# Shaping a nanobody against an ArsR family regulator

The nanobody covers a mixed surface on an ArsR family transcriptional regulator from the Rhizobium/Agrobacterium group. A helix presents a proline and a phenylalanine, neighboring strands offer aliphatic side chains and a lysine, and a loop carries several acidic residues.

Target sequence: MNSIAVDYEKLTREKARLVILQELAKQTNESLSSPFFDGALRLSAIYQDLPWVNQQIEYLRNLSAVKVLDVDEDVKIATLTDHGKRHLDREITIQGVQRPRRPGI

Starting nanobody: EVQLVESGGGLVQPGRSLTLSCAASGFTSSFIIQGWYRQAPGKQRELVAAIQGDLIFLADSVKGRFTISRDNAKNSIYLQMNSLRPEDTALYYCALFRLRIRGGEPEVYKYWGQGTQVTVSS

Predicted complex (target, then binder):
């Protein structure tokens, strides 16, 4: 144990969580159903299934970056909160979420 | 009151095509998700396809064979099913989810059709 190695899975999760917040910010009502994050995630070279995406949404819910409505076993609706927006604006740092390069974009 | 009416199911041979349609009435909203679920006997209901605005989702099991579309003038969605296989046999349900945000709190209202049977058998 105790070898120090880059945890690429952790970095991928942190990047996905940022992409999710960024996609929500683009929506008129700042809400999006979980199947529809796939396009943006693939553009960021993240190729993961819906259950994996739902896990990232739950992580963001637990840190109050989004609110979540559970539609069924497969579909969650995420809504961006003011706390999540502050992370995107670089006003705060939410643990486990990649830092945006520029505020609010 | 929201109502969903499916049509287009039936018995077909493997490799053939069917188009399912779902006409929705009783609402006007820009914040809706519409989709198709299916349930085979003894199995859990699964999401097959969904549409929200211009965004489309297709389950991996049907990519390349099924497509989903919406006709806003008819307030209808369609599931085009090509290259049907016996494992596509199921009761297909149209679903509509309306998102409403009240005082910063999101709420979802769920509506389901009665289902239309698709049977793929030689």
């Amino acid at each position: 144990m105790n070898s120090i190695a880059v945890d690429y899975e952790k970095l991928t999760r942190e990047k996905a969580r940022l992409v999710i917040l960024q996609e929500l910010a683009k929506q008129t009502n700042e809400s999006l159903s979980s199947p529809f994050f796939d396009g943006a995630l693939r553009l960021s070279a993240i190729y993961q299934d819906l259950p994996w995406v739902n896990q990232q949404i739950e992580y963001l819910r637990n840190l109050s970056a989004v609110k979540v409505l559970d539609v069924d076993e497969d579909v969650k609706i995420a809504t961006l909160t003011d706390h999540g927006k502050r992370h995107l604006d670089r006003e705060i740092t939410i643990q486990g979420v990649q830092r945006p390069r520029r505020p609010g974009i | 009151e929201v109502q969903l009416v499916e049509s287009g199911g039936g018995l077909v041979q493997p490799g053939r095509s069917l188009t399912l349609s779902c006409a929705a009435s009783g609402f006007t909203s820009s914040f809706i998700i519409q989709g198709w679920y299916r349930q085979a006997p003894g199995k859990q209901r699964e999401l097959v396809a969904a549409i929200q605005g211009d965004l489309i989702f297709l389950a991996d099991s049907v990519k390349g064979r099924f497509t989903i579309s919406r006709d806003n003038a008819k307030n209808s969605i369609y599931l085009q099913m090509n290259s049907l296989r016996p494992e596509d046999t199921a009761l297909y349900y149209c679903a509509l989810f309306r998102l409403r945000i009240r005082g910063g709190e999101p709420e979802v209202y769920k509506y389901w059709g009665q289902g239309t049977q698709v049977t793929v058998s030689s």

The structures and binding effects described here may be plausible, but all are predictions, not measurements. Residues are numbered sequentially along each chain, not by an antibody scheme. Each mutant is built on and compared with the reference, the best design so far.

## I56T and I101F

What happens when I56T in CDR2 accompanies I101F in CDR3? Computed binding goes up sharply, and this mutant becomes the reference. F101 rests against the target's N29 and T79, which isoleucine only grazes, while position 56 stays at the fringe of target F36. The ring's longer reach is a plausible cause, but neither substitution is tested alone.

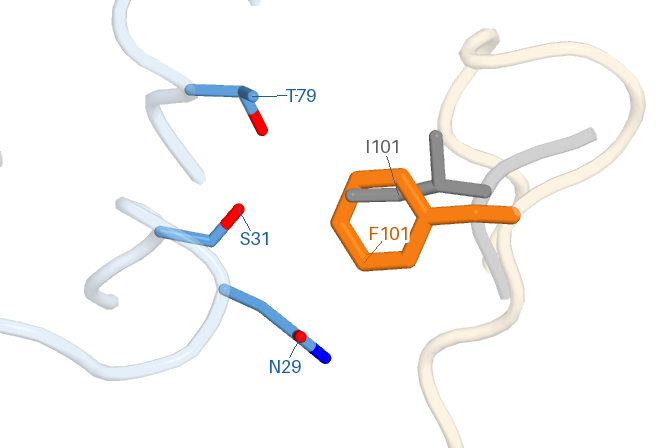
I101F near target N29, S31 and T79, with the old side chain gray, the new one orange and target residues blue. Each close-up shows one of several predicted models, with close polar atoms joined by dashes; some don't hold up in repeat predictions, and the text doesn't count them.

## I33L and V108W

How does I33L in CDR1 fare with V108W in CDR3? The calculation strongly disfavors the pair. L33 keeps target I77 but loses F36, while W108 adds target S31 to L69 and I77. The nanobody also moves on the target, perhaps to accommodate the bulky tryptophan.

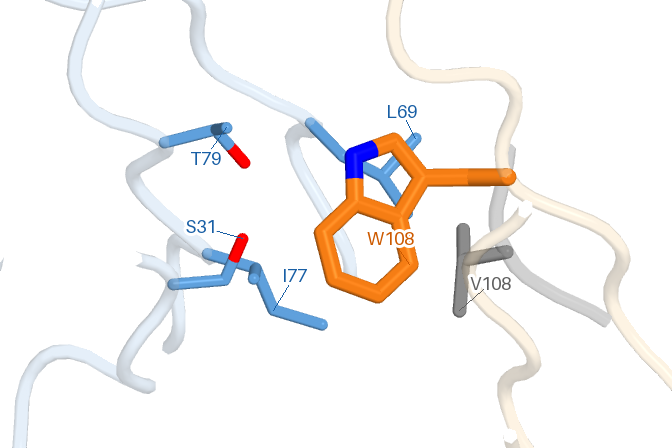
V108W with target S31, L69, I77 and T79.

## F57Y

What does an added hydroxyl, F57Y, do in CDR2? It is predicted to improve binding and is carried forward. The ring still lies against target P35 and F36 and now reaches target L50, suggesting a fuller fit. In the framework, L47 gains a backbone hydrogen bond to target D74, and K63 a salt bridge to target D38.

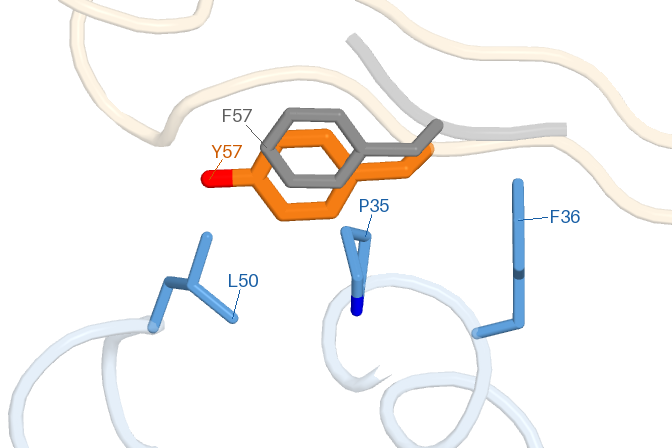
F57Y beside target P35, F36 and L50.

## L58Y and V108Y

What about two tyrosines, L58Y in CDR2 and V108Y in CDR3? This mutant is expected to be a much weaker binder. Position 58 has no lasting contact either way, and 108 keeps target L69 and V71. Elsewhere, binder Y57 loses target L50 and binder F101 loses target S31, so the cost may be indirect.

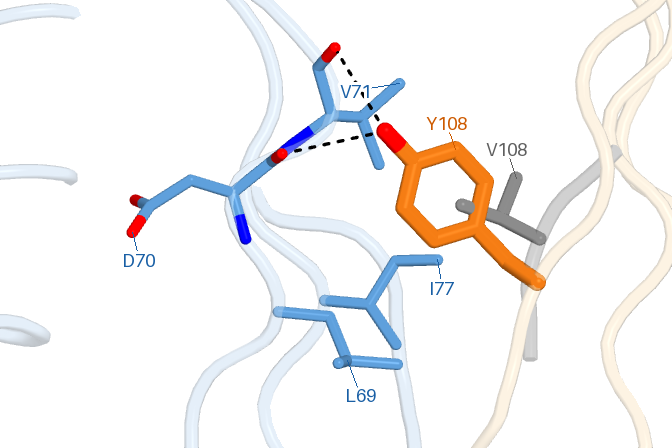
V108Y with target L69, D70, V71 and I77.

## A50V

How does CDR2 respond to A50V? Computed binding goes down. Valine touches target P35 as well as F36, but binder I33 loses F36 and the framework's bonds to target D74 and D38 disappear. Alanine's small size may let its neighbors settle closer.

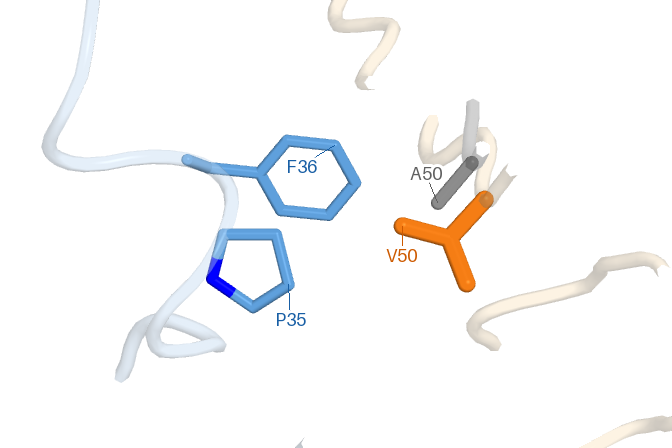
A50V beside target P35 and F36.

## E105D

Does shortening a CDR3 acid through E105D matter? Predicted binding is essentially unchanged, and the reference keeps glutamate. Both acids form a salt bridge with target K67, which apparently tolerates either length.

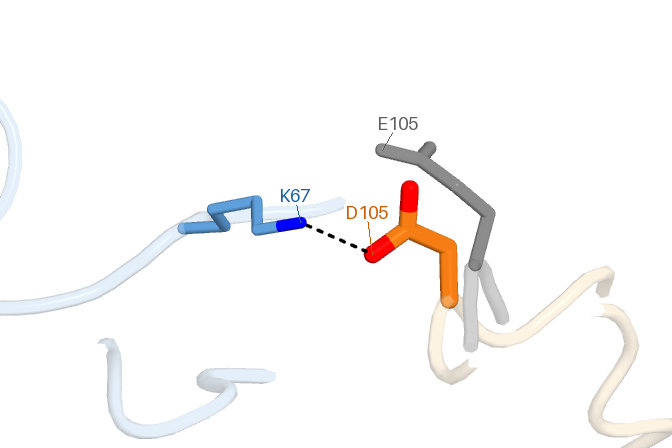
E105D with target K67.

## F97I

What if F97I removes a ring from CDR3? The calculation has no clear preference, so F97 stays. Isoleucine also sits against target V71, suggesting that this hydrophobic contact does not require an aromatic side chain.

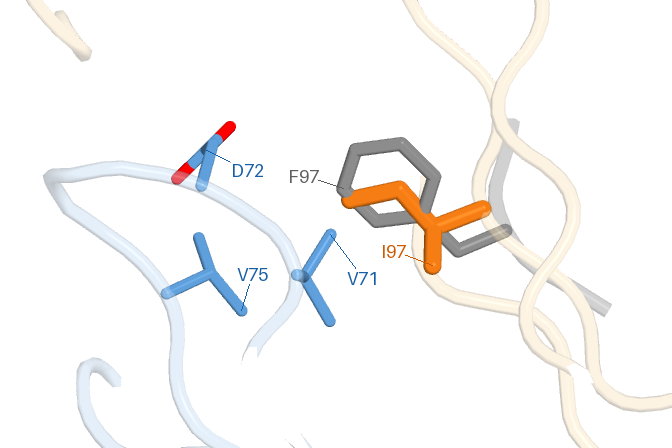
F97I near target V71, D72 and V75.

## E107V

What comes of removing a CDR3 charge with E107V? The mutant is predicted to bind worse. Both side chains merely brush target L69, so valine gives up a water-friendly group without gaining packing of its own. The contacts offer no firm explanation.

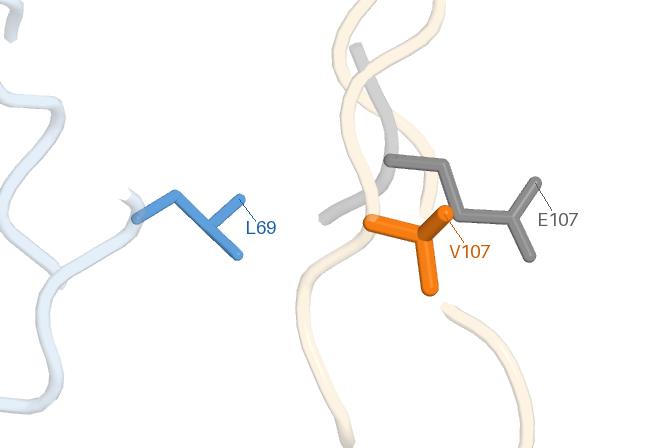
E107V near target L69.

## T56M

How does T56M, a longer side chain in CDR2, compare? It is disfavored by the calculation, even though binder Q52 gains hydrogen bonds to target S33. Like isoleucine and threonine, methionine only skims target F36, leaving the cause unclear.

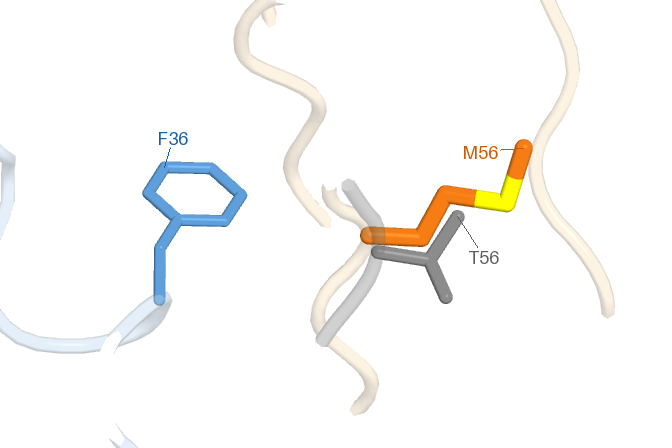
T56M near target F36.

## L58Y

What does L58Y do alone? It is predicted to impair binding, though less than with V108Y, which implies that Y108 adds its own cost. Position 58 still does not engage the target. Its effect may pass through the framework, where L47 loses packing against target D74 and K63 loses its salt bridge to target D38.

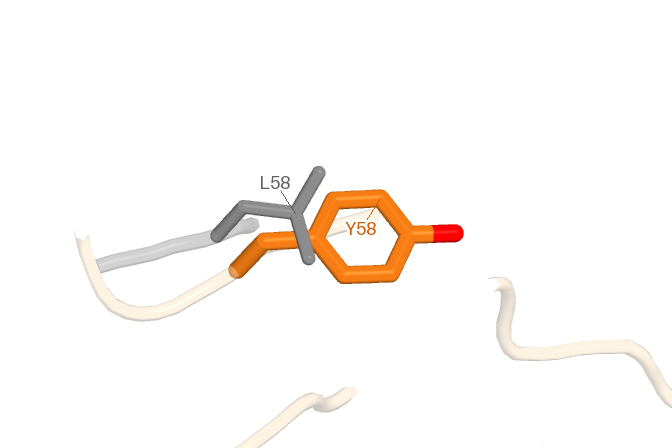
L58Y, with no target residue near enough to draw.

## Q52L

What happens when Q52L replaces an amide in CDR2? The mutant is expected to be a stronger binder and becomes the reference. Both residues contact target F36, but nonpolar leucine is plausibly a better partner for that ring. In CDR1, I32 also settles against target S31 and I77 and gains a backbone hydrogen bond to S33.

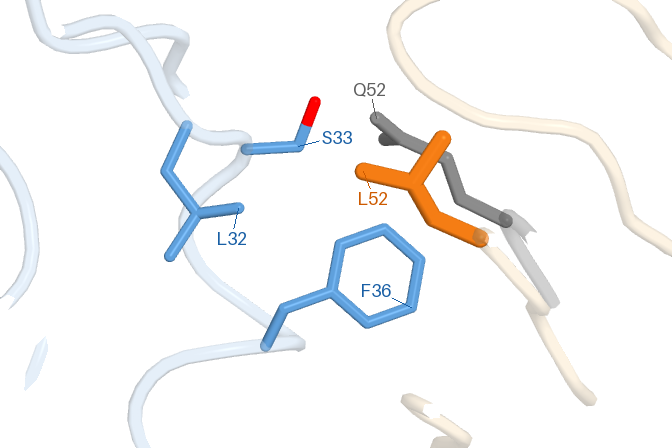
Q52L with target L32, S33 and F36.

## L55F

Does a ring in CDR2, from L55F, make a difference? Computed binding stays about level, and leucine is retained. Phenylalanine keeps target F36 and adds target Q27 and L32, while binder G104 loses its backbone hydrogen bond to target K67. The gains and the loss may cancel.

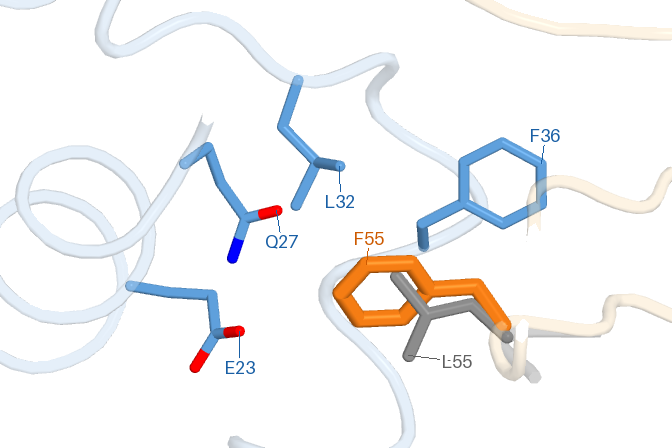
L55F among target E23, Q27, L32 and F36.

## L52F and Y57I

What if L52F and Y57I relocate an aromatic ring within CDR2? The pair is predicted to bind far worse. F52 adds target L32, while I57 trades target L50 for F36. CDR1 loosens too: I32 loses its hydrogen bond to target S33, and I33 loses target F36 and V75. Either substitution could be responsible.

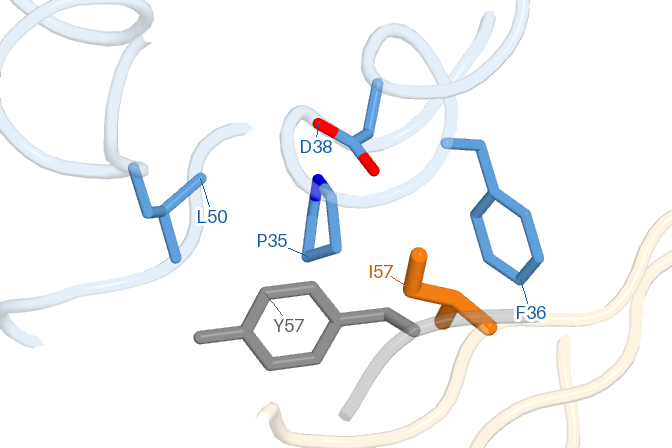
Y57I with target P35, F36, D38 and L50.

## A50L and P106L

How do two leucines fare, A50L in CDR2 and P106L in CDR3? The calculation disfavors them. Leucine at 50 adds target P35, as valine does, while position 106 leaves target K67 and L69 for I77. Binder I32 also loses contacts. Crowding at 50 would fit A50V, but losing the rigid proline may matter too.

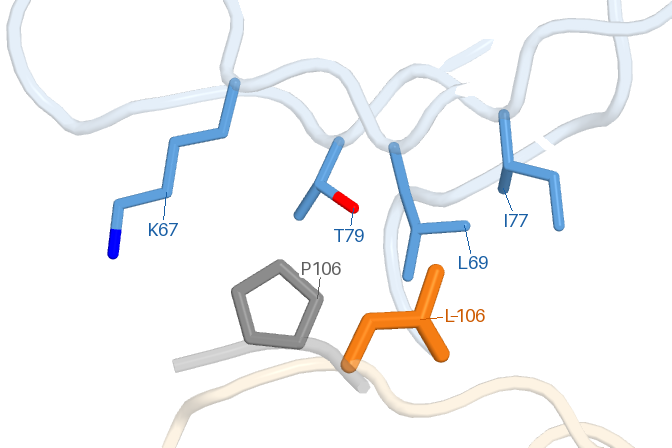
P106L with target K67, L69, I77 and T79.

## I32V and K110L

What follows from I32V in CDR1 plus K110L in CDR3? Computed binding falls steeply. V32 gives up isoleucine's contacts with target S31, L32, S33 and I77. L110 lacks lysine's hydrogen bond to the backbone of target V71 and hardly reaches that residue.

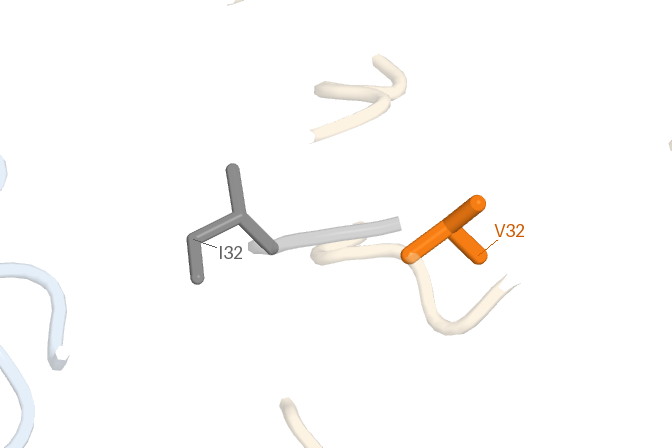
I32V, with the old binder overlaid on the new pose and no target residue near enough to draw.

## I32V

And I32V by itself? It is predicted to bind worse, though less severely than the pair. Removing a single carbon again disengages position 32, backbone hydrogen bond included, so isoleucine's reach seems to hold CDR1 against the strand. The comparison suggests that K110L carries a separate penalty.

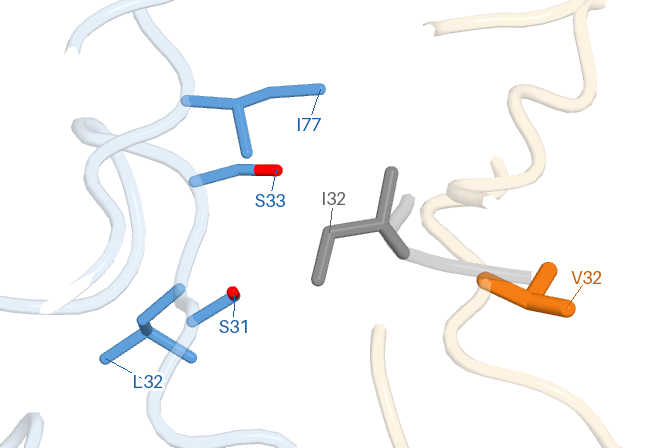
I32V with target S31, L32, S33 and I77.

## I51E

What does a new charge in CDR2, I51E, bring? It is predicted to impair binding. Neither residue does more than graze target F36, yet binder I32, I33 and L99 lose packing against target S31, S33 and I77, respectively. Isoleucine may support the loops from within, a role poorly suited to glutamate.

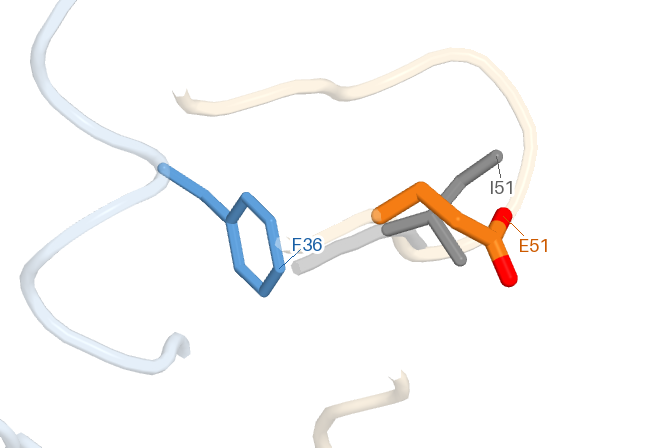
I51E near target F36.

## I33M and L52A

How does I33M in CDR1 combine with L52A in CDR2? Predicted binding is about the same, so the reference stands. Methionine preserves the contacts with target S33, F36 and V75, and alanine still meets F36. Position 52 may need nonpolar character more than bulk, although the substitutions could be offsetting each other.

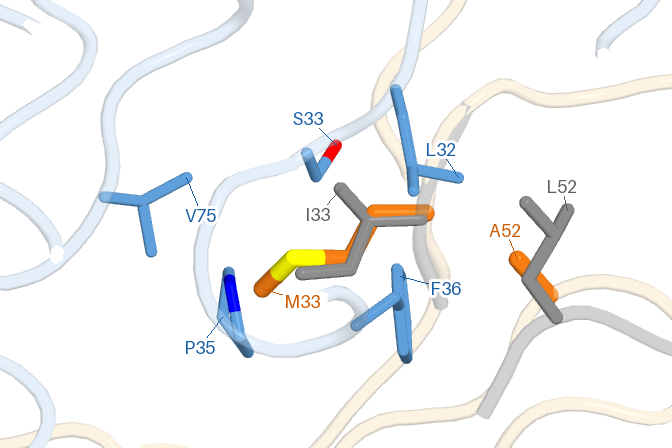
I33M and L52A with target L32, S33, P35, F36 and V75.

## The design with Q52L, I56T, F57Y and I101F

The best design overall carries these four substitutions. Its modelled interface is confident, and it is predicted to bind far better than the starting nanobody.

Final sequence: EVQLVESGGGLVQPGRSLTLSCAASGFTSSFIIQGWYRQAPGKQRELVAAILGDLTYLADSVKGRFTISRDNAKNSIYLQMNSLRPEDTALYYCALFRLRFRGGEPEVYKYWGQGTQVTVSS

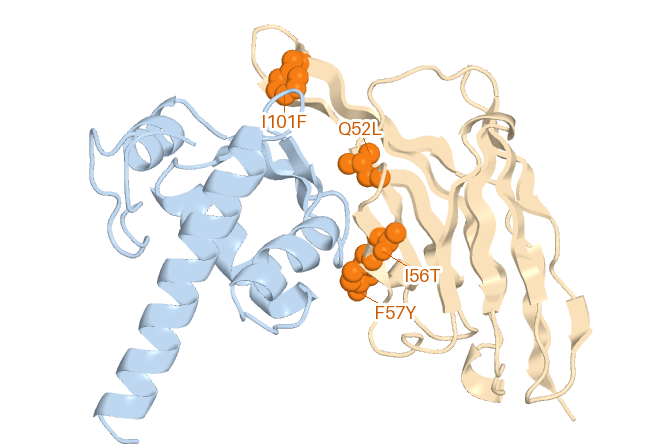
The final complex, with the target pale blue, the binder pale orange and side chains that differ from the start as orange spheres.

## What this target wants from a binder

Around target P35 and F36, the predictions favor a closely fitted, mostly nonpolar surface: the binder's I33, L47 and L55, a small alanine at 50, leucine over glutamine at 52, and a tyrosine at 57 that reaches target L50.

Along the strands, they favor isoleucine at binder position 32, with F97, L99, P106 and V108 covering target L69, V71 and I77. Binder F101, favored together with T56, extends that cover to target N29 and T79. Polar contacts complete the interface: either acid at 105 pairs with target K67, binder K110 bonds to the backbone of target V71, and binder Y37 bonds to target D72.

The calculations argue against enlarging binder position 50, shortening 32 and probably placing aromatics at 108 or leucine at 110. They also disfavor I51E, T56M, L58Y and E107V, so a position that makes little or no contact is not necessarily free to change.